The target, a calcineurin-like phosphoesterase domain-containing protein, had the sequence: MTTIQIISDLHLEEDDDYEHFIIEPRTKYLALLGDIGNVDTQQDKCLGFLRAQLRKFRIVFFVPGAQEVHGSTWDKVTQILSDFEDDTRQDGSLLGEFVLLDKRAFQIPKTNTFILGCSLFSSLRCTSDDRPMERPSQSLRTKQGNMSDHHRAHVRDLEWLNDTVVSLEEESGHEAAFRMAIFTHWSPSRDERAVDPRFVDESYKCGFSTDLSREECFVNRGVVLWAFGHTHYNCDFLADRGPDAFGAVPPIRLLANQRGYRLEPAVGFDGDKTVDI

The starting design, a minibinder of 64 residues, had the sequence: RRRYRRFELRVRGRDPNGYTRYIVLEIDGELFLRVQRYRRNPRTGSLSIRVSRYRVSDDDVRLR

In silico complex, binder last:
């Protein structure tokens, strides 16, 4: 059993809260699922916040979101975070380990528990009539880059998730207590329990969530948890899955624990939220 | 059609905490190269795994 504290969408960039927002450690592993802060334009403050978490947690998993890249590029932000990850691997450090989840999987030490992560993005296809995504600028804050690049990144991340889930199950799925958890920023689900009922505009749904409920990374019995952010609508529920070739498949836990903006907070945010994997 | 593992090679470079697996797969008559890069953090024991998959084409075979 592995316990992870999960938080996303802190939006420290708008409140200048990098030095004032405190995460109390409730377990030794933390997952930050994007829209934490601006990695490039506020680099010193943002990395300072991450370093403060590394003083309190043994491992901090990090998934980049749209706010991390605002005013910059994915390549530049990824390089900054990769360099930061390398710095935390130095011998003699009292800091925990920073784990950048950009199409990466990690096995938690001395367990058969695997964390898989990527930003995921979204397909940008509306469900009812395949309309192009309209202008959801106020609710998404994700208008960096064109829609074609966003969709291509989604396809790559999804292909990576499906391939990796299959690969890890083939290699480790016969061992006792094999479990996978998926961490993303964009949402894998349009289940009504995961979508804010106040936002019925299909453009919002297409821009921050994709229905992946038929994908291998969703239906595979080894995947027990998928945690995400971006929607600013919090949830914690079990979604049923159909049987596979080996019979009934237990439900998957879908989780979002997002702070949101000060003037538009996400209801039910819990800075102490933990999950057992 | 089924997935078939045609070939597997493990390559260990200069980093004693890292290695790469190259796996050639055939899925529905098409060849793919799956590359799995492993790196263990010796301080924490965590194992980083990167998985990539590439379609193998006739042009890829003829590169010299």
């Amino acid at each position: 059993m592995t316990t992870i504290q999960i938080i996303s969408d802190l939006h420290l960039e708008e409140d200048d809260d990098y030095e004032h927002f405190i995460i109390e450690p409730r377990t030794k592993y933390l997952a930050l699922l994007g829209d934490i802060g601006n990695v490039d334009t506020q680099q010193d403050k943002c990395l300072g916040f991450l370093r403060a978490q590394l003083r309190k947690f043994r491992i901090v998993f990090f998934v980049p979101g749209a706010q991390e890249v605002h005013g910059s590029t994915w390549d530049k932000v990824t390089q900054i975070l990769s360099d930061f990850e390398d710095d935390t691997r130095q011998d003699g450090s009292l800091l925990g380990e920073f784990v950048l989840l950009d199409k990466r999987a990690f096995q938690i030490p001395k367990t058969n528990t695997f964390i898989l992560g990527c930003s995921l993005f979204s397909s940008l296809r509306c469900t009812s009539d395949d309309r192009p995504m309209e202008r959801p600028s106020q609710s998404l804050r994700t208008k960096q880059g064109n829609m074609s690049d966003h969709h291509r990144a989604h396809v790559r991340d999804l292909e990576w998730l499906n391939d990796t889930v299959v690969s890890l199950e083939e290699e480790s799925g016969h061992e006792a207590a094999f479990r996978m958890a998926i961490f993303t920023h964009w949402s894998p689900s349009r289940d009504e329990r995961a979508v804010d009922p106040r936002f019925v505009d299909e453009s919002y749904k297409c821009g921050f969530s994709t229905d992946l409920s038929r994908e291998e990374c969703f239906v595979n019995r080894g995947v027990v948890l998928w945690a995400f952010g971006h929607t600013h609508y919090n949830c914690d529920f079990l979604a049923d899955r159909g049987p596979d070739a080996f019979g009934a498949v237990p439900p998957i836990r879908l989780l979002a624990n997002q702070r949101g903006y000060r003037l538009e907070p996400a209801v039910g945010f819990d800075g102490d939220k933990t999950v057992d994997i | 059609r089924r997935r078939y593992r045609r070939f597997e090679l493990r390559v260990r470079g200069r980093d004693p905490n890292g290695y790469t697996r190259y796996i050639v797969l055939e899925i529905d008559g098409e060849l793919f190269l799956r590359v799995q890069r492993y790196r263990r953090n010796p301080r924490t024991g965590s194992l980083s795994i990167r998985v990539s998959r590439y379609r193998v084409s006739d042009d890829d075979v003829r590169l010299r």

The site centered on a target strand running from K103 to Q107. The binder's fourth strand paired with it, with backbone hydrogen bonds from binder L47 and I49 to target Q107 and A105. On one side, binder N41, T44 and S46 gathered around target E97. On the other, binder arginines faced an acidic target helix bearing D163, E170 and E171. All structures and binding outcomes described here were computed, and none was measured.

The first mutant, R5P/R40V/I49Y, was computed to be strongly unfavorable relative to the starting design, and no reliable bound arrangement emerged. Binder I49 had nestled against target A105, F114 and L168, whereas R5 had only grazed target E170 and R40 had no consistent partner. Tyrosine may have been too large for that hydrophobic patch, or proline may have disrupted the binder's first strand. The effects could not be separated.

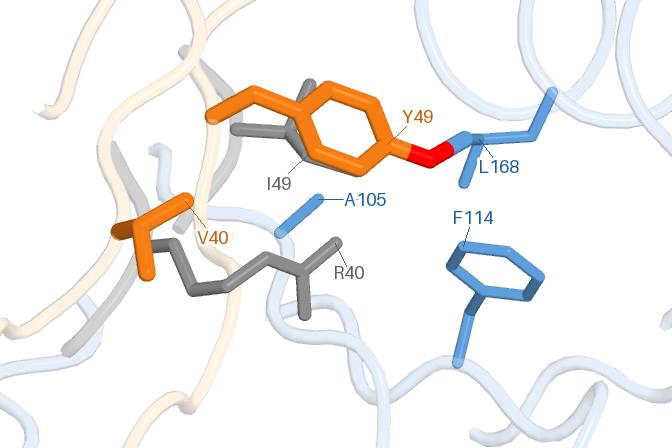
Binder substitutions I49Y and R40V are shown with target A105, F114 and L168, with old side chains in gray, new ones in orange and target residues in blue. Only one of the repeated predictions is pictured each time, with dashes for its possible hydrogen bonds; some don't hold up in repeat predictions, and the text doesn't count them.

T44D was also computed to be strongly unfavorable. This binder loop threonine had lain against target E97 and hydrogen-bonded to it. Aspartate instead put a negative charge beside the glutamate, and binder N41 lost its packing there as well. Trading a hydrogen-bond donor for a repelling carboxylate was the likely cause.

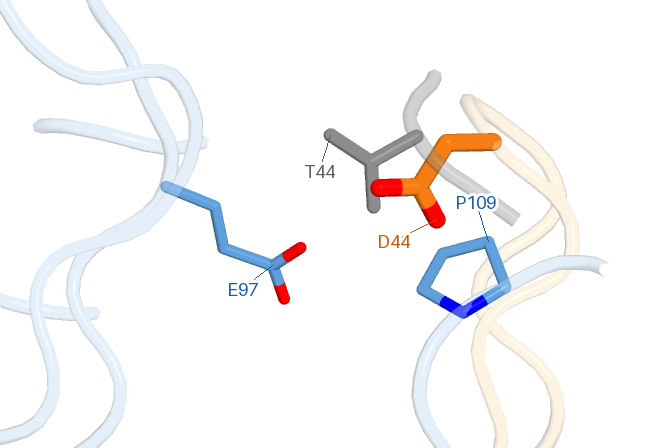
Binder substitution T44D is shown with target E97 and P109.

For Y38R, in the binder's third strand, the computed effect was neutral. A hydrogen bond to target E171 became a salt bridge, and binder R34 gained a salt bridge to target D163. Ion pairs on a surface compete with water, which may explain why these added no predicted benefit. The starting design remained the running best.

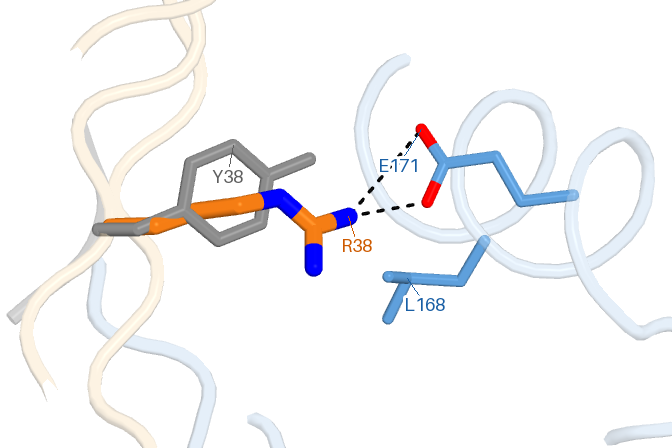
Binder substitution Y38R is shown with target L168 and E171.

The mutant R3K/L47F/R50L was computed to be unfavorable. Lysine at binder position 3 did not maintain the salt bridge to target E170, while F47 kept the backbone bond to target Q107. L50 only brushed target K103 and R104, where arginine had rested on R104. Nearby packing also changed, with binder I49 no longer lying against target A105. No single substitution could be blamed.

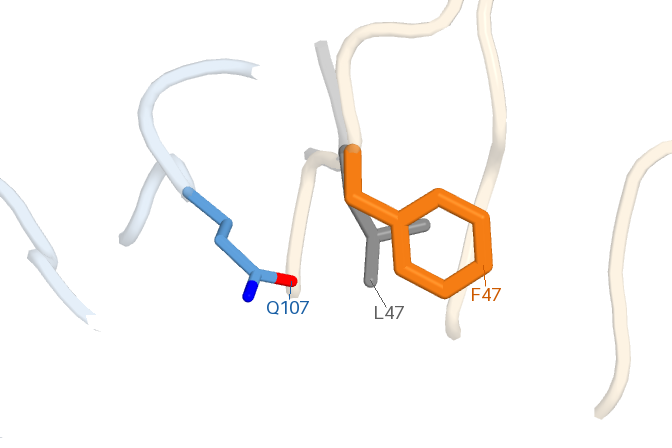
Binder substitution L47F is shown with target Q107.

R3Q was computed to be neutral and was not retained. The glutamine, in the binder's first strand, made only glancing contact with target V166 and E170. The salt bridge from arginine to E170 therefore appeared dispensable in this background.

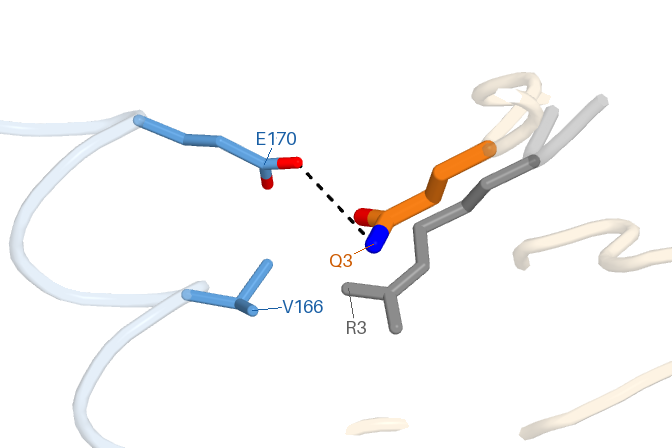
Binder substitution R3Q is shown with target V166 and E170.

Together, R34A/Y38Q/S48Y were computed to make no appreciable difference. Binder position 34 gave up its hydrogen bond to target S167 and its salt bridge to E170, and position 38 lost its bond to target E171. Binder S48 had hydrogen-bonded to target R104 and touched F106; tyrosine instead bonded to target E97 and spread over E97, V99, R104 and F106. The binder shifted, bringing its Y4 onto the target helix. Gains and losses may have canceled, and the running best was unchanged.

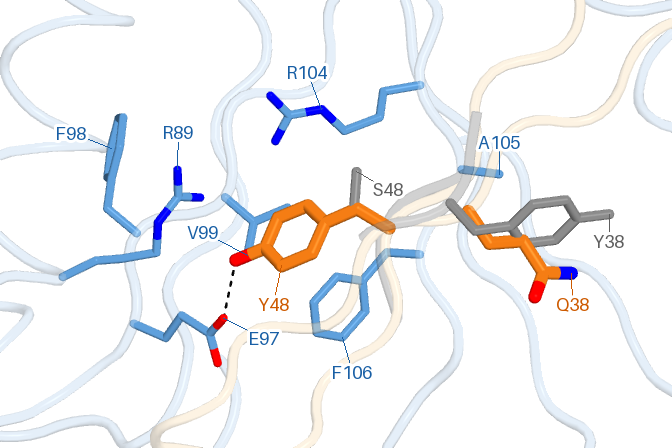
Binder substitutions S48Y and Y38Q are shown with target residues including E97, V99, R104 and F106.

R50F was computed to be favorable and became the running best. The arginine, in the binder's fourth strand, had pressed against target R104, holding two positive charges close together. Phenylalanine preserved the packing without the repulsion, and an aromatic face is generally a good partner for a guanidinium group. Binder S48 also settled against R104, while binder R43 gained contact with target R89 and a hydrogen bond to the backbone of target G96. Relieving the charge conflict while keeping the surface covered probably accounted for the gain.

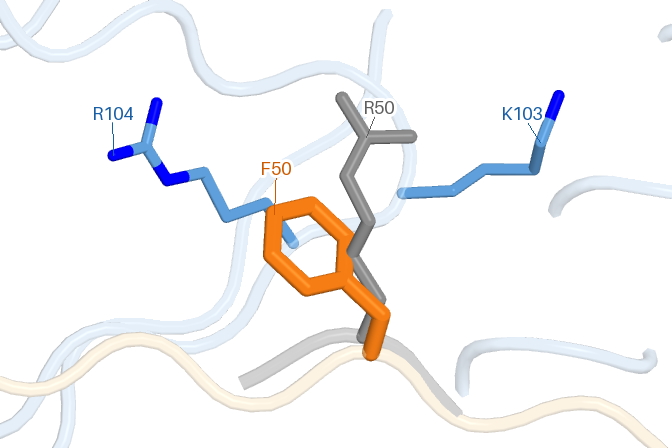
Binder substitution R50F is shown with target K103 and R104.

Added to the R50F design, L9F/V11R/I49V was computed to be neutral and was set aside. Binder positions 9 and 11 had no lasting contact with the target before or after. V49 kept the backbone bond to target A105, but its side chain met target L168 in place of A105 and F114. A smaller branched aliphatic residue thus seemed to be tolerated.

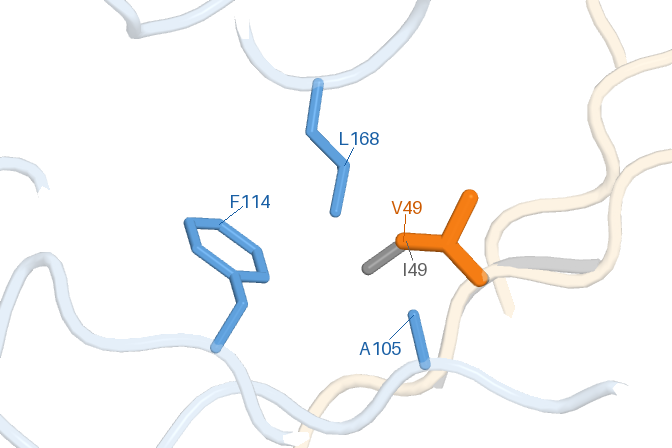
Binder substitution I49V is shown with target A105, F114 and L168.

The combination R1S/R34S/R53K was computed to be favorable, and all three substitutions joined R50F in the running best. Binder position 1 had no regular target partner in either form. S34 surrendered the salt bridge to target E170 and scarcely reached S167, while binder R3 gained packing against E170. K53 retained the packing and salt bridge at target D163 but lacked arginine's additional bridge to E159. These contacts did not readily explain the improvement, and none of the substitutions was tested alone.

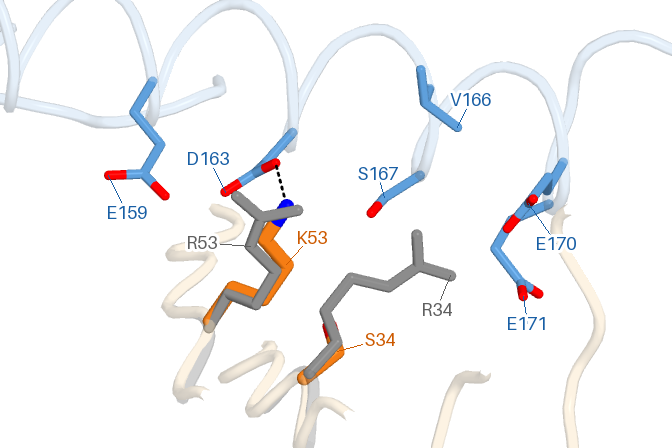
Binder substitutions R53K and R34S are shown with target residues including E159, D163, S167 and E170.

Against this new running best, Y38L was computed to be unfavorable. The binder tyrosine had by now only skimmed target E171, and leucine found no stable partner. Binder S34 and V51 gained contacts with target S167, while binder R3 lost its salt bridge to target E170. Since that bridge had seemed dispensable earlier, the cause remained unclear.

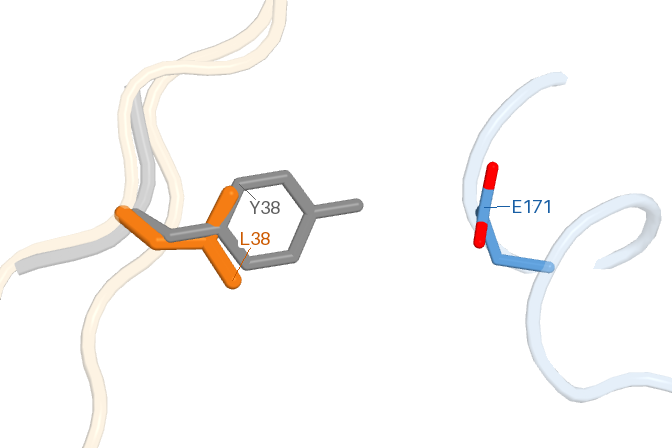
Binder substitution Y38L is shown with target E171.

The computed effect of N41R was likewise unfavorable. Arginine, like the binder's asparagine, lay against target R89 and E97, and it turned the hydrogen bond to E97 into a salt bridge. However, binder R43 lost its hydrogen bonds to the backbone of target L95 and G96, and binder T44 lost its packing on E97. The longer side chain may have unsettled the neighboring loop at a cost greater than the ion pair repaid.

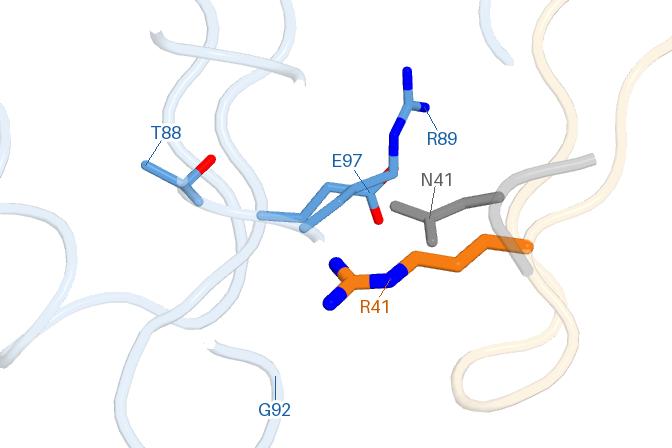
Binder substitution N41R is shown with target T88, R89, G92 and E97.

On its own, L9F was computed to be neutral and was not kept. Neither side chain at this position in the binder's first strand engaged the target steadily, in agreement with the earlier mutant that contained it.

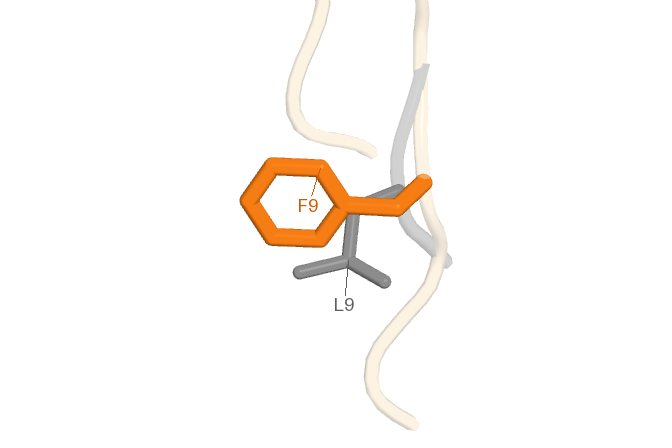
Binder substitution L9F is shown, with no target residue near enough to be drawn.

F50D was computed to be unfavorable. Although aspartate might have seemed a natural partner for target K103 and R104, it formed no salt bridge and hardly reached K103. The ring's packing on R104 disappeared, as did that of binder S48 and the bond from binder R43 to target G96. Read alongside R50F, this suggested that a broad, uncharged surface suited the position better than either charge.

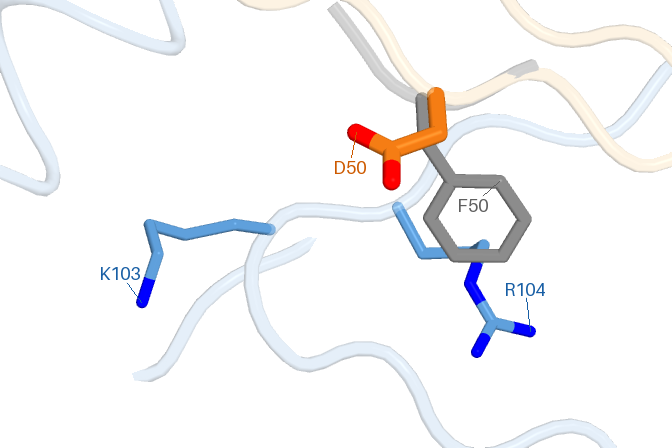
Binder substitution F50D is shown with target K103 and R104.

For R3S/N41K/V51S, the computed outcome was strongly unfavorable. S3 abandoned the arginine's contacts with target V166 and E170. K41 formed a salt bridge with target E97 but brought its charge close to target R89 and R104. Binder V51 had packed against target T164 and used its backbone to hydrogen-bond to W160, whereas serine only grazed both. The binder shifted and made new salt bridges to the helix, while its R43 again lost hold of the target loop. Any of the three substitutions could have contributed.

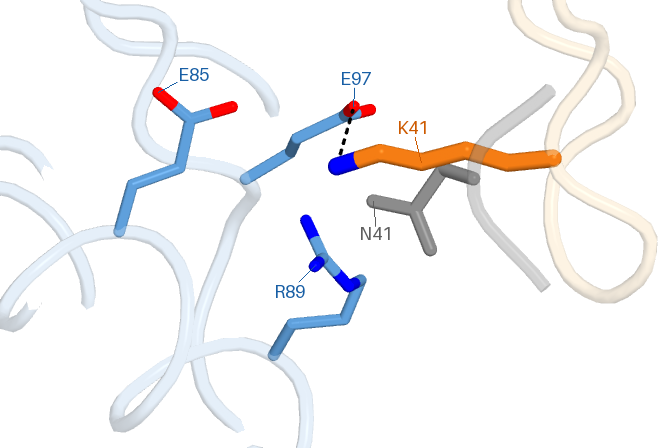
Binder substitution N41K is shown with target E85, R89 and E97.

The best design overall carried R1S/R34S/R50F/R53K. It was computed to be far more favorable than the start, and its interface was predicted with confidence.

Its sequence was: SRRYRRFELRVRGRDPNGYTRYIVLEIDGELFLSVQRYRRNPRTGSLSIFVSKYRVSDDDVRLR

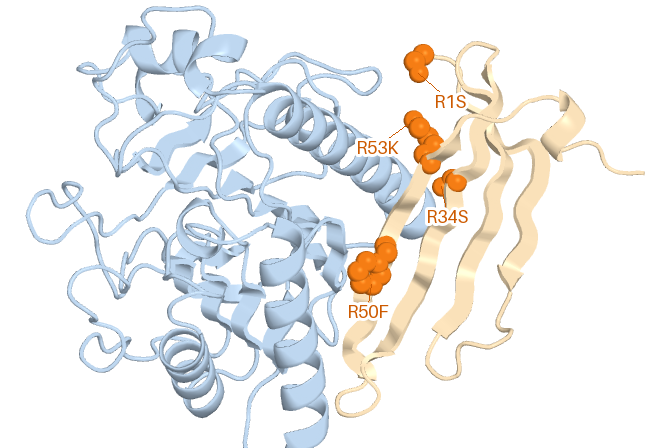
The whole final complex is shown with the target in pale blue, the binder in pale orange and the side chains that differ from the start as orange spheres.

The predictions favored a binder strand held by backbone hydrogen bonds from L47, I49 and V51 to target Q107, A105 and W160. In the best design, branched aliphatic side chains at binder positions 49 and 51 covered target F114 and T164. The clearest preference was for phenylalanine at binder position 50, against target R104. Around target E97, the predictions favored compact, neutral hydrogen-bond donors, supplied by binder N41, T44 and S46, with R43 reaching the backbone of target L95 and G96. The acidic helix was met by binder R3, R5, R21 and K53, and binder Q36 bonded to target S167, although more salt bridges there did not reliably improve predicted binding.

The predictions disfavored aspartate at binder position 44, arginine at 41, either of these at 50, and leucine in place of tyrosine at 38. Tyrosine at 49, proline at 5, lysine at 41 and serine at 51 were also suspect, though each was seen only alongside other substitutions.